Client: The target is a SnoaL-like domain protein from Crateriforma conspicua: MNEAEVKATVDRFIDAWNAKDLASFAECFVEDGDFVNVVAQKAEGSDAIAKMHKHAFETVQSKSTLSLERLDIRELSDRLAGVDFWWKVVGSVSPEGEPMPERTGLIYFVIDSDEGKIVSGRNADYSEKRY

The starting minibinder is: MDAVERLLRELFPAFSDRQIQEIRDFALSIGGDIAEAKWKLWFEFFRDMQMEVDEILYYIRKFVKKEKEQ

Computed backbone of the complex, before any changes:
Amino acid sequence: MNEAEVKATVDRFIDAWNAKDLASFAECFVEDGDFVNVVAQKAEGSDAIAKMHKHAFETVQSKSTLSLERLDIRELSDRLAGVDFWWKVVGSVSPEGEPMPERTGLIYFVIDSDEGKIVSGRNADYSEKRY
Amino acid sequence: MDAVERLLRELFPAFSDRQIQEIRDFALSIGGDIAEAKWKLWFEFFRDMQMEVDEILYYIRKFVKKEKEQ
Repeated sequence: MNEAEVKATVDRFIDAWNAKDLASFAECFVEDGDFVNVVAQKAEGSDAIAKMHKHAFETVQSKSTLSLERLDIRELSDRLAGVDFWWKVVGSVSPEGEPMPERTGLIYFVIDSDEGKIVSGRNADYSEKRY
Repeated sequence: MDAVERLLRELFPAFSDRQIQEIRDFALSIGGDIAEAKWKLWFEFFRDMQMEVDEILYYIRKFVKKEKEQ
């Protein structure tokens, strides 16, 4: 497993998310990749994964910034990595344009370091909640 | 099925019946006159933020209060 390529793959994900660009975001994933969000909706295929994020990129996340807080990489095989991606988002806006508090969370990625693409993503419900 | 419940089931398919009813009952108790289009806008925002039930209830109260002050 190529750790430098794993880190580069994560960087491309962050860049595509911050660009709010659906085509670049889809390219982060293998064609038959999948993603499950925190509300347990599943997208199958790179185009469906990008479509899953479209409304948020156009609205609440249109001016926000995603950053890496912590990255833990585990070798799963010669080419596959399991990746704990702890993220932070600042600058989300309400429907009326009011600033939202920053949020943190965790995504588990399986990354193919030979292709430099994400195979599978699982957004874990990890953030400090007020309930 | 009322419009609030229909929206919640569409936008939060992983929520249990109890979770859906809790949010629906609260929303209607304080915002029964709020238009369906407004609920759709707010529930889509809650989904896009990936909010859990207690956070949704918090923002329903906040948004309904602000709406009625206008």

Where do they meet?

Consultant: The binder's third and fourth helices and nearby loops cover the target's Asn37 to Gln41, His55 to Val60, the Ser92 to Arg103 stretch, and Tyr131. Every structure and outcome here is a computed estimate, not a measurement.

Client: What is the net effect of glycine in place of Leu11 and isoleucine in place of Gln50?

Consultant: A predicted loss in binding. In the binder's loop, Gln50 hydrogen-bonds to the target's Asn123 and Val38 backbone, whereas isoleucine only packs. Glycine may also loosen the first helix, so either substitution could be responsible.

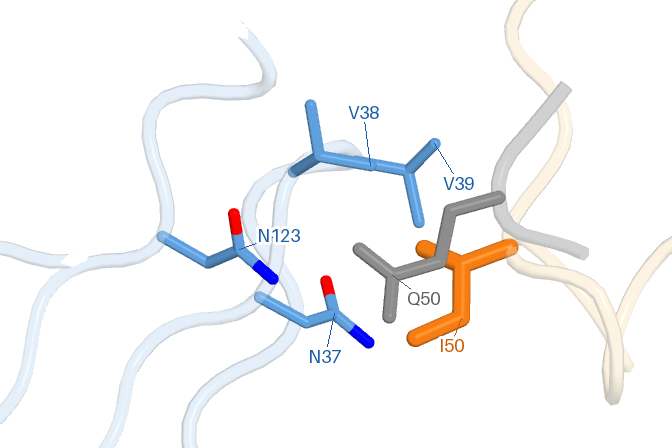
Isoleucine (new, orange) replaces Gln50 (old, gray) near target Asn37, Val38, Val39 and Asn123 (blue). Throughout, dashed lines are the polar contacts of just the one model drawn; some don't hold up in repeat predictions, and the text doesn't count them.

Client: Would tyrosines in place of Glu52 and Phe63 be worth keeping?

Consultant: No, predicted binding declines sharply. Loop position 52 trades a hydrogen bond to the target's Tyr131 for packing on Val38 and Val39. In the fourth helix, position 63 shifts from target Pro95 to Met100, and the binder's Lys66 loses its salt bridge.

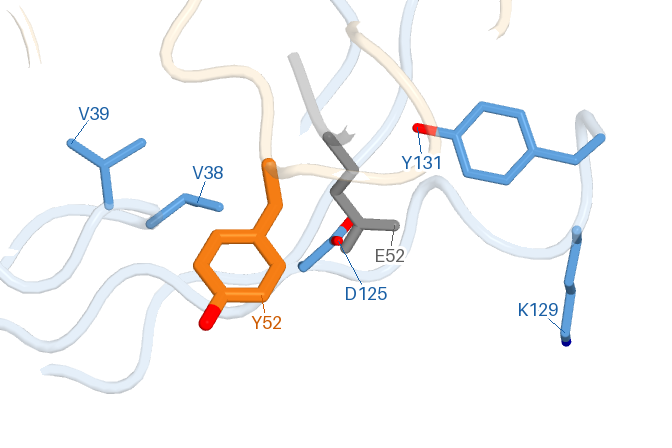
Tyrosine replaces Glu52 near target Val38, Val39 and Tyr131.

Client: Are alanines in place of Gln50 and Met51 likely to hurt?

Consultant: Yes, badly, by prediction. No credible bound arrangement emerges. Alanine cannot supply Gln50's side-chain hydrogen bonds or Met51's bulk, and this design cannot separate those losses.

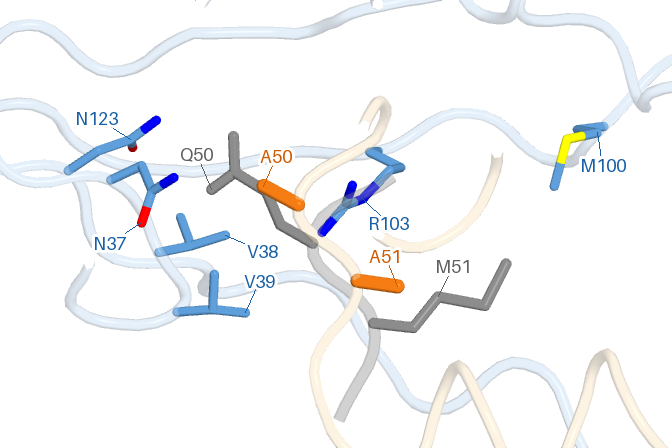
Alanines replace Gln50 and Met51 near target Val38, Met100, Arg103 and Asn123.

Client: Imagine glycine in place of Phe45. How does affinity compare?

Consultant: Predicted affinity is higher, and this becomes the parent. From the third helix, the ring packed against the target's Val60, Ser94, Pro95 and Met100; glycine hardly reaches them. The binder's Lys38 gains a salt bridge to target Glu96, so removing bulk may let the helix settle better.

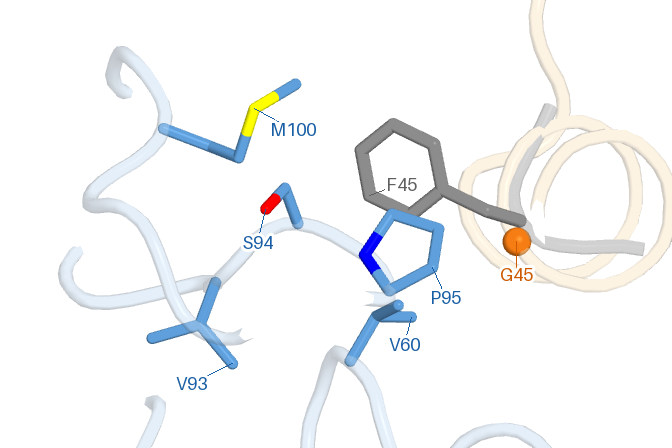
Glycine replaces Phe45 near target Val60, Ser94, Pro95 and Met100.

Client: Should I worry about isoleucine in place of Met49?

Consultant: Yes, binding is predicted to worsen greatly, with no dependable docking. Met49 ends the third helix against the target's Val60, Ser92 and Met100, its backbone hydrogen-bonded to Arg103. A branched side chain probably fits poorly where flexible methionine lies.

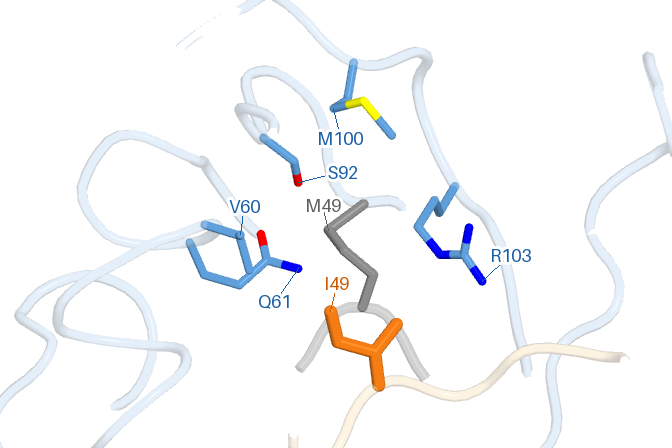
Isoleucine replaces Met49 near target Val60, Ser92, Met100 and Arg103, overlaid on the parent's pose.

Client: What comes of alanine in place of Phe15 and glutamine in place of Met51?

Consultant: A large predicted loss, leaving the binder's placement uncertain. Phe15 rested on the target's Val39, while Met51 only grazed the target. Both loop positions lose hydrophobic character, and either could matter.

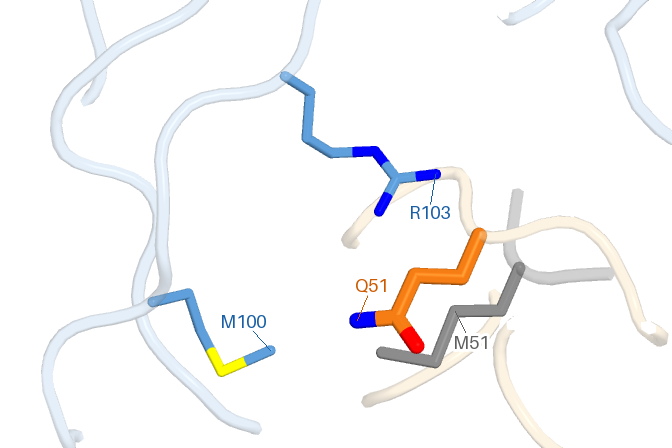
Glutamine replaces Met51 near target Met100 and Arg103, overlaid on the parent's pose.

Client: Are tyrosine in place of Leu41 and glutamine in place of Glu44 worth adopting?

Consultant: No, computed binding falls steeply. On the third helix, tyrosine adds a hydrogen bond to the target's Pro95 backbone but drops leucine's packing on Glu96. Glutamine still meets target His55. Further contacts appear elsewhere, so the contacts don't explain the fall.

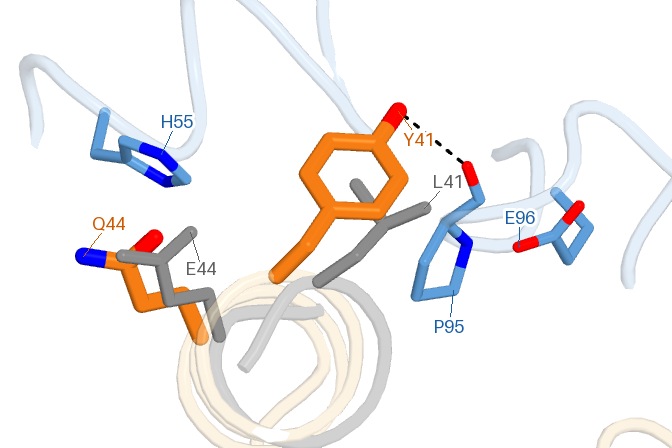
Tyrosine and glutamine replace Leu41 and Glu44 near target His55, Pro95 and Glu96.

Client: Would proline in place of Ala14 harm the interaction?

Consultant: No, it is predicted to stay about the same. This loop residue's packing simply moves from the target's Ala40 to Gln41. The parent stays.

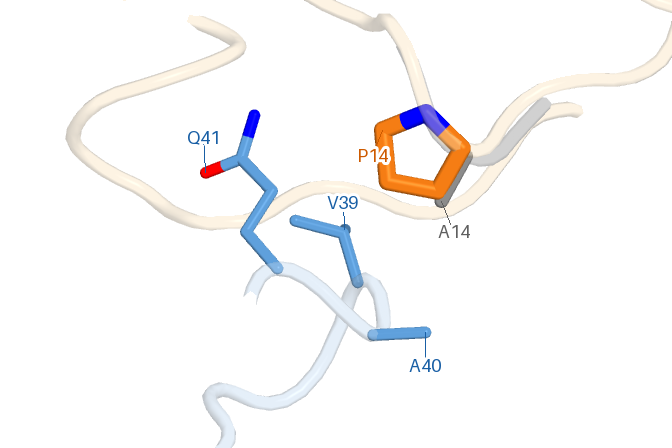
Proline replaces Ala14 near target Val39, Ala40 and Gln41.

Client: Suppose the only difference is serine in place of Met51?

Consultant: Expected affinity is far lower, and no convincing complex forms. Met51 merely brushes the target's Val39, Met100 and Arg103, yet every design replacing it fares this way. I infer that it supports the binder's own loop or core.

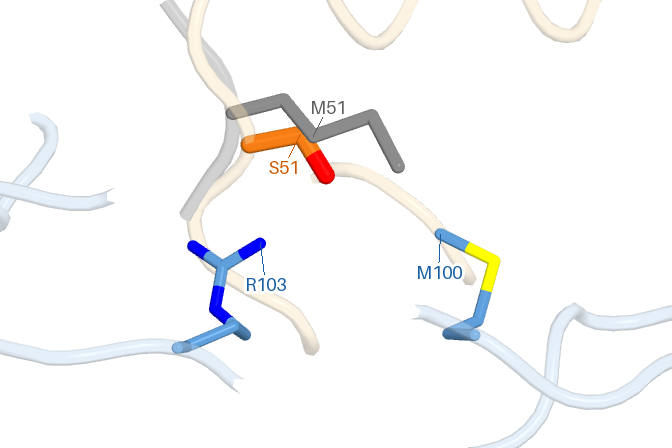
Serine replaces Met51 near target Met100 and Arg103.

Client: Might leucine in place of Ala14 and glycine in place of Lys66 wreck binding?

Consultant: No, predicted binding is essentially unchanged, so neither is kept. Leucine reaches the target's Ala40 and Gln41, while glycine gives up the fourth helix's salt bridge to target Glu98. That bridge looks dispensable, unless the effects cancel.

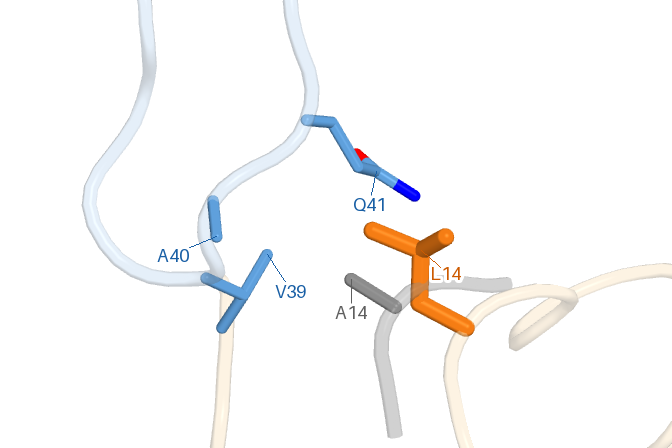
Leucine replaces Ala14 near target Val39, Ala40 and Gln41.

Client: What is the net effect of phenylalanine in place of Leu41 and histidine in place of Tyr58?

Consultant: A large loss in modelled binding. Histidine, in the fourth helix, still meets the target's Tyr131. Phenylalanine keeps target Pro95 but loses Glu96, as does the binder's Lys38. Both designs with a ring at 41 suffer, though each carries another substitution.

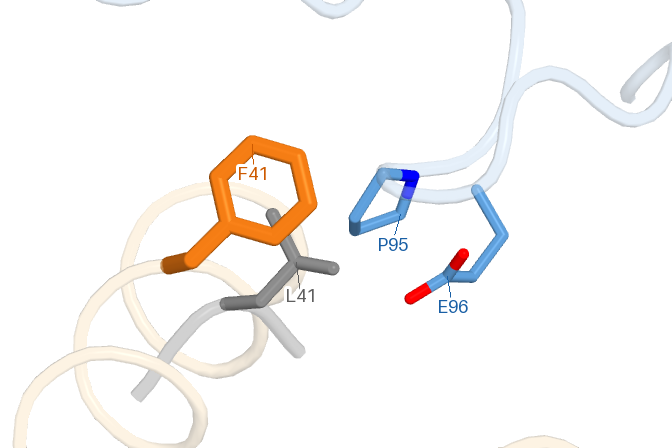
Phenylalanine replaces Leu41 near target Pro95 and Glu96.

Client: Is tyrosine in place of Phe63 worth having by itself?

Consultant: No, predicted binding declines. Firm packing on the target's Ser94 and Pro95 becomes glancing, and the binder's Met49 loses target Met100. The added hydroxyl may be awkward on this largely nonpolar patch.

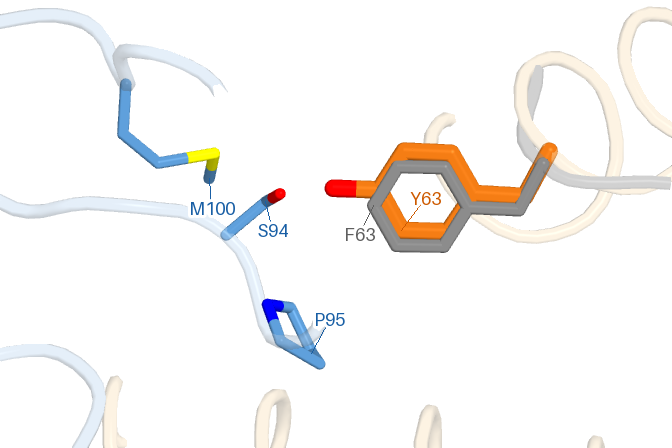
Tyrosine replaces Phe63 near target Ser94, Pro95 and Met100.

Client: Is leucine in place of Tyr59 likely to hurt?

Consultant: Yes, the predicted damage is severe, with no reliable binding position. Tyr59 lies against the target's Met100 from the fourth helix. Aromatic rings pair well with methionine, and leucine presumably lacks that reach and flat face.

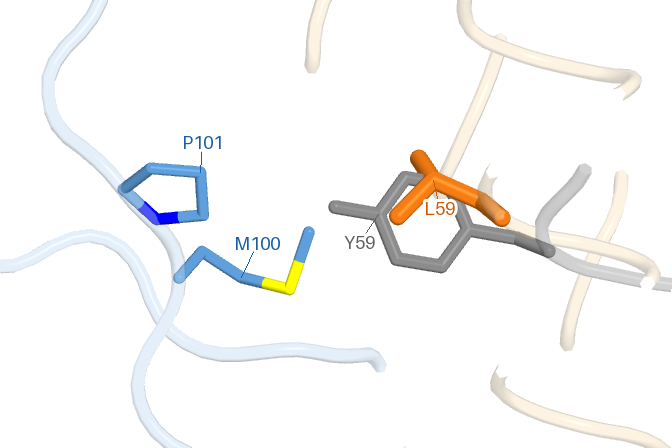
Leucine replaces Tyr59 near target Met100 and Pro101.

Client: How would glycine in place of Ala14 with tryptophan in place of Phe63 compare?

Consultant: Predicted affinity is higher, making this the parent. Tryptophan keeps the target's Ser94 and Pro95 and extends to Met100, while glycine eases off target Ala40. The broader ring is a plausible cause, but neither substitution is isolated.

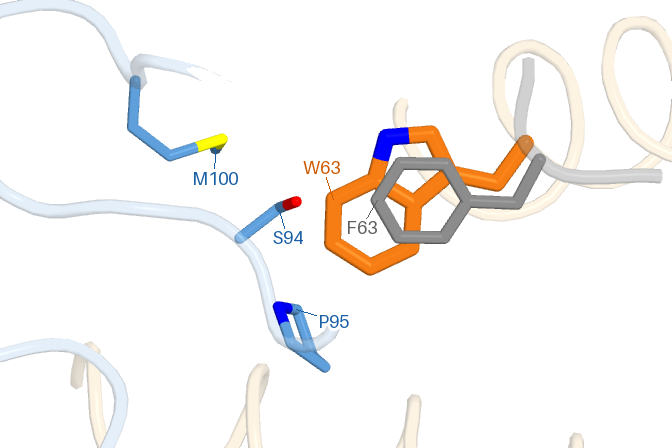
Tryptophan replaces Phe63 near target Ser94, Pro95 and Met100.

Client: Should phenylalanine back in place of Gly45 concern me?

Consultant: Yes, binding is predicted to worsen. Packing on the target's Val60, Ser94, Pro95 and Met100 returns, but the binder loses Lys38's bridge to target Glu96 and Gln50's backbone hydrogen bond to target Arg103. Bulk here again seems to cost better interactions elsewhere.

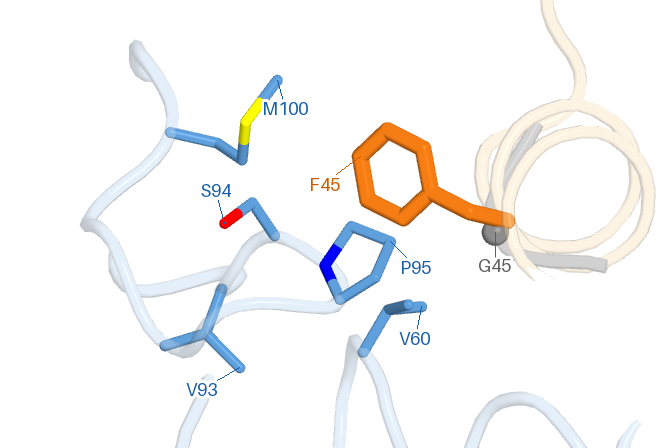
Phenylalanine replaces Gly45 near target Val60, Ser94, Pro95 and Met100.

Client: What results from tyrosine in place of Phe15 and proline in place of Glu52?

Consultant: A predicted net gain, and both carry forward. Tyrosine adds the target's Ala40 to the Val39 contact. Proline touches the target only lightly, but may stiffen the loop and removes a negative charge near target Asp125. Either could account for the gain.

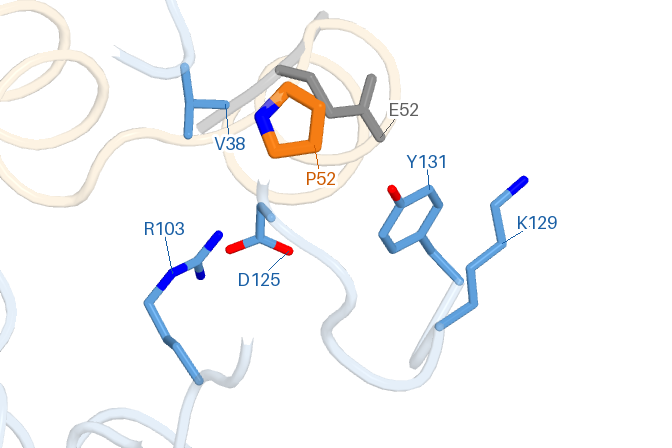
Proline replaces Glu52 near target Val38, Arg103, Asp125 and Tyr131.

Client: Would proline in place of Ala35 and tyrosine in place of Arg47 be worth keeping?

Consultant: Not especially; predicted binding barely changes. Loop position 35 stays clear of the target. In the third helix, tyrosine turns arginine's faint contacts into hydrogen bonds with target Asn37 and Gln41 and packing on Val39. Why that brings no benefit is unclear.

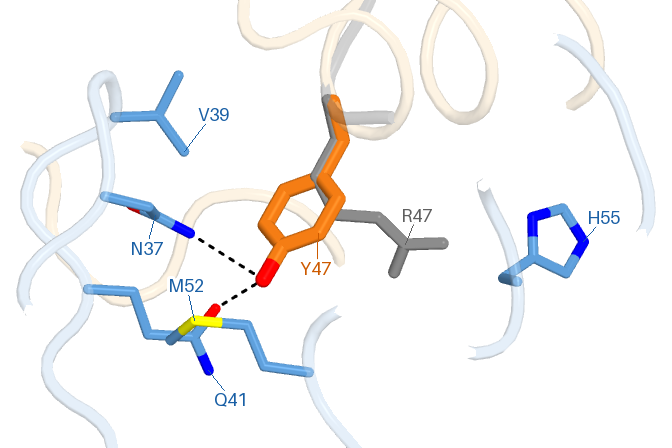
Tyrosine replaces Arg47 near target Asn37, Val39, Gln41 and His55.

Client: Does glutamate in place of Asp54 risk the interaction?

Consultant: No, the prediction is about level, so the parent stays. Both acids pack on the target's Tyr131 from the fourth helix.

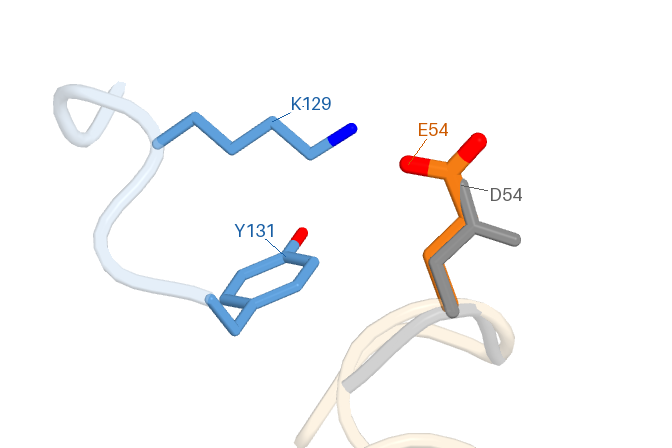
Glutamate replaces Asp54 near target Lys129 and Tyr131.

Client: Which design is best overall?

Consultant: The one with Gly14, Tyr15, Gly45, Pro52 and Trp63, predicted to bind far better than the start, with a confidently modelled interface: MDAVERLLRELFPGYSDRQIQEIRDFALSIGGDIAEAKWKLWFEGFRDMQMPVDEILYYIRKWVKKEKEQ

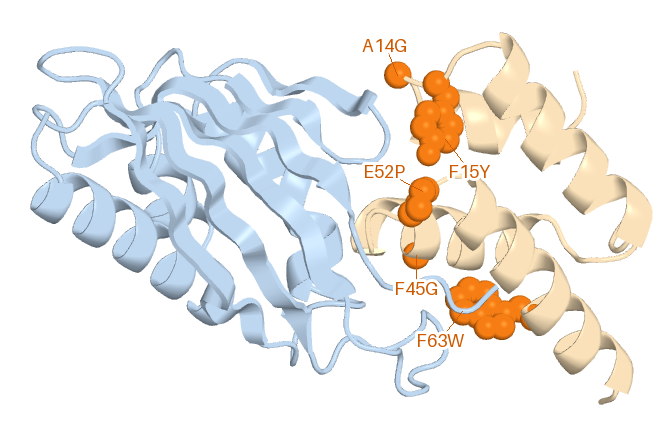
The final complex, with the target pale blue, the binder pale orange and the changed side chains as orange spheres.

Client: So what does this target want?

Consultant: The predictions favor nonpolar cover for its Val60, Pro95 and Met100: flexible methionine at binder position 49, tyrosine at 59, tryptophan or phenylalanine at 63, and probably leucine at 41. They also favor glycine at 45, methionine at 51 and, less certainly, tyrosine at 15 and proline at 52.

Around that, the best design pairs binder Asp48 with target His55 and Thr59, Gln50 with the Val38 backbone, Lys38 with Glu96, and Glu55 with Arg103 and Arg130. Binder positions 14 and 54 look tolerant.

The predictions argue against phenylalanine at 45, branching at 49, small or polar residues at 51, leucine at 59, tyrosine at 63 and possibly rings at 41. Extra contacts alone don't ensure better predicted binding here.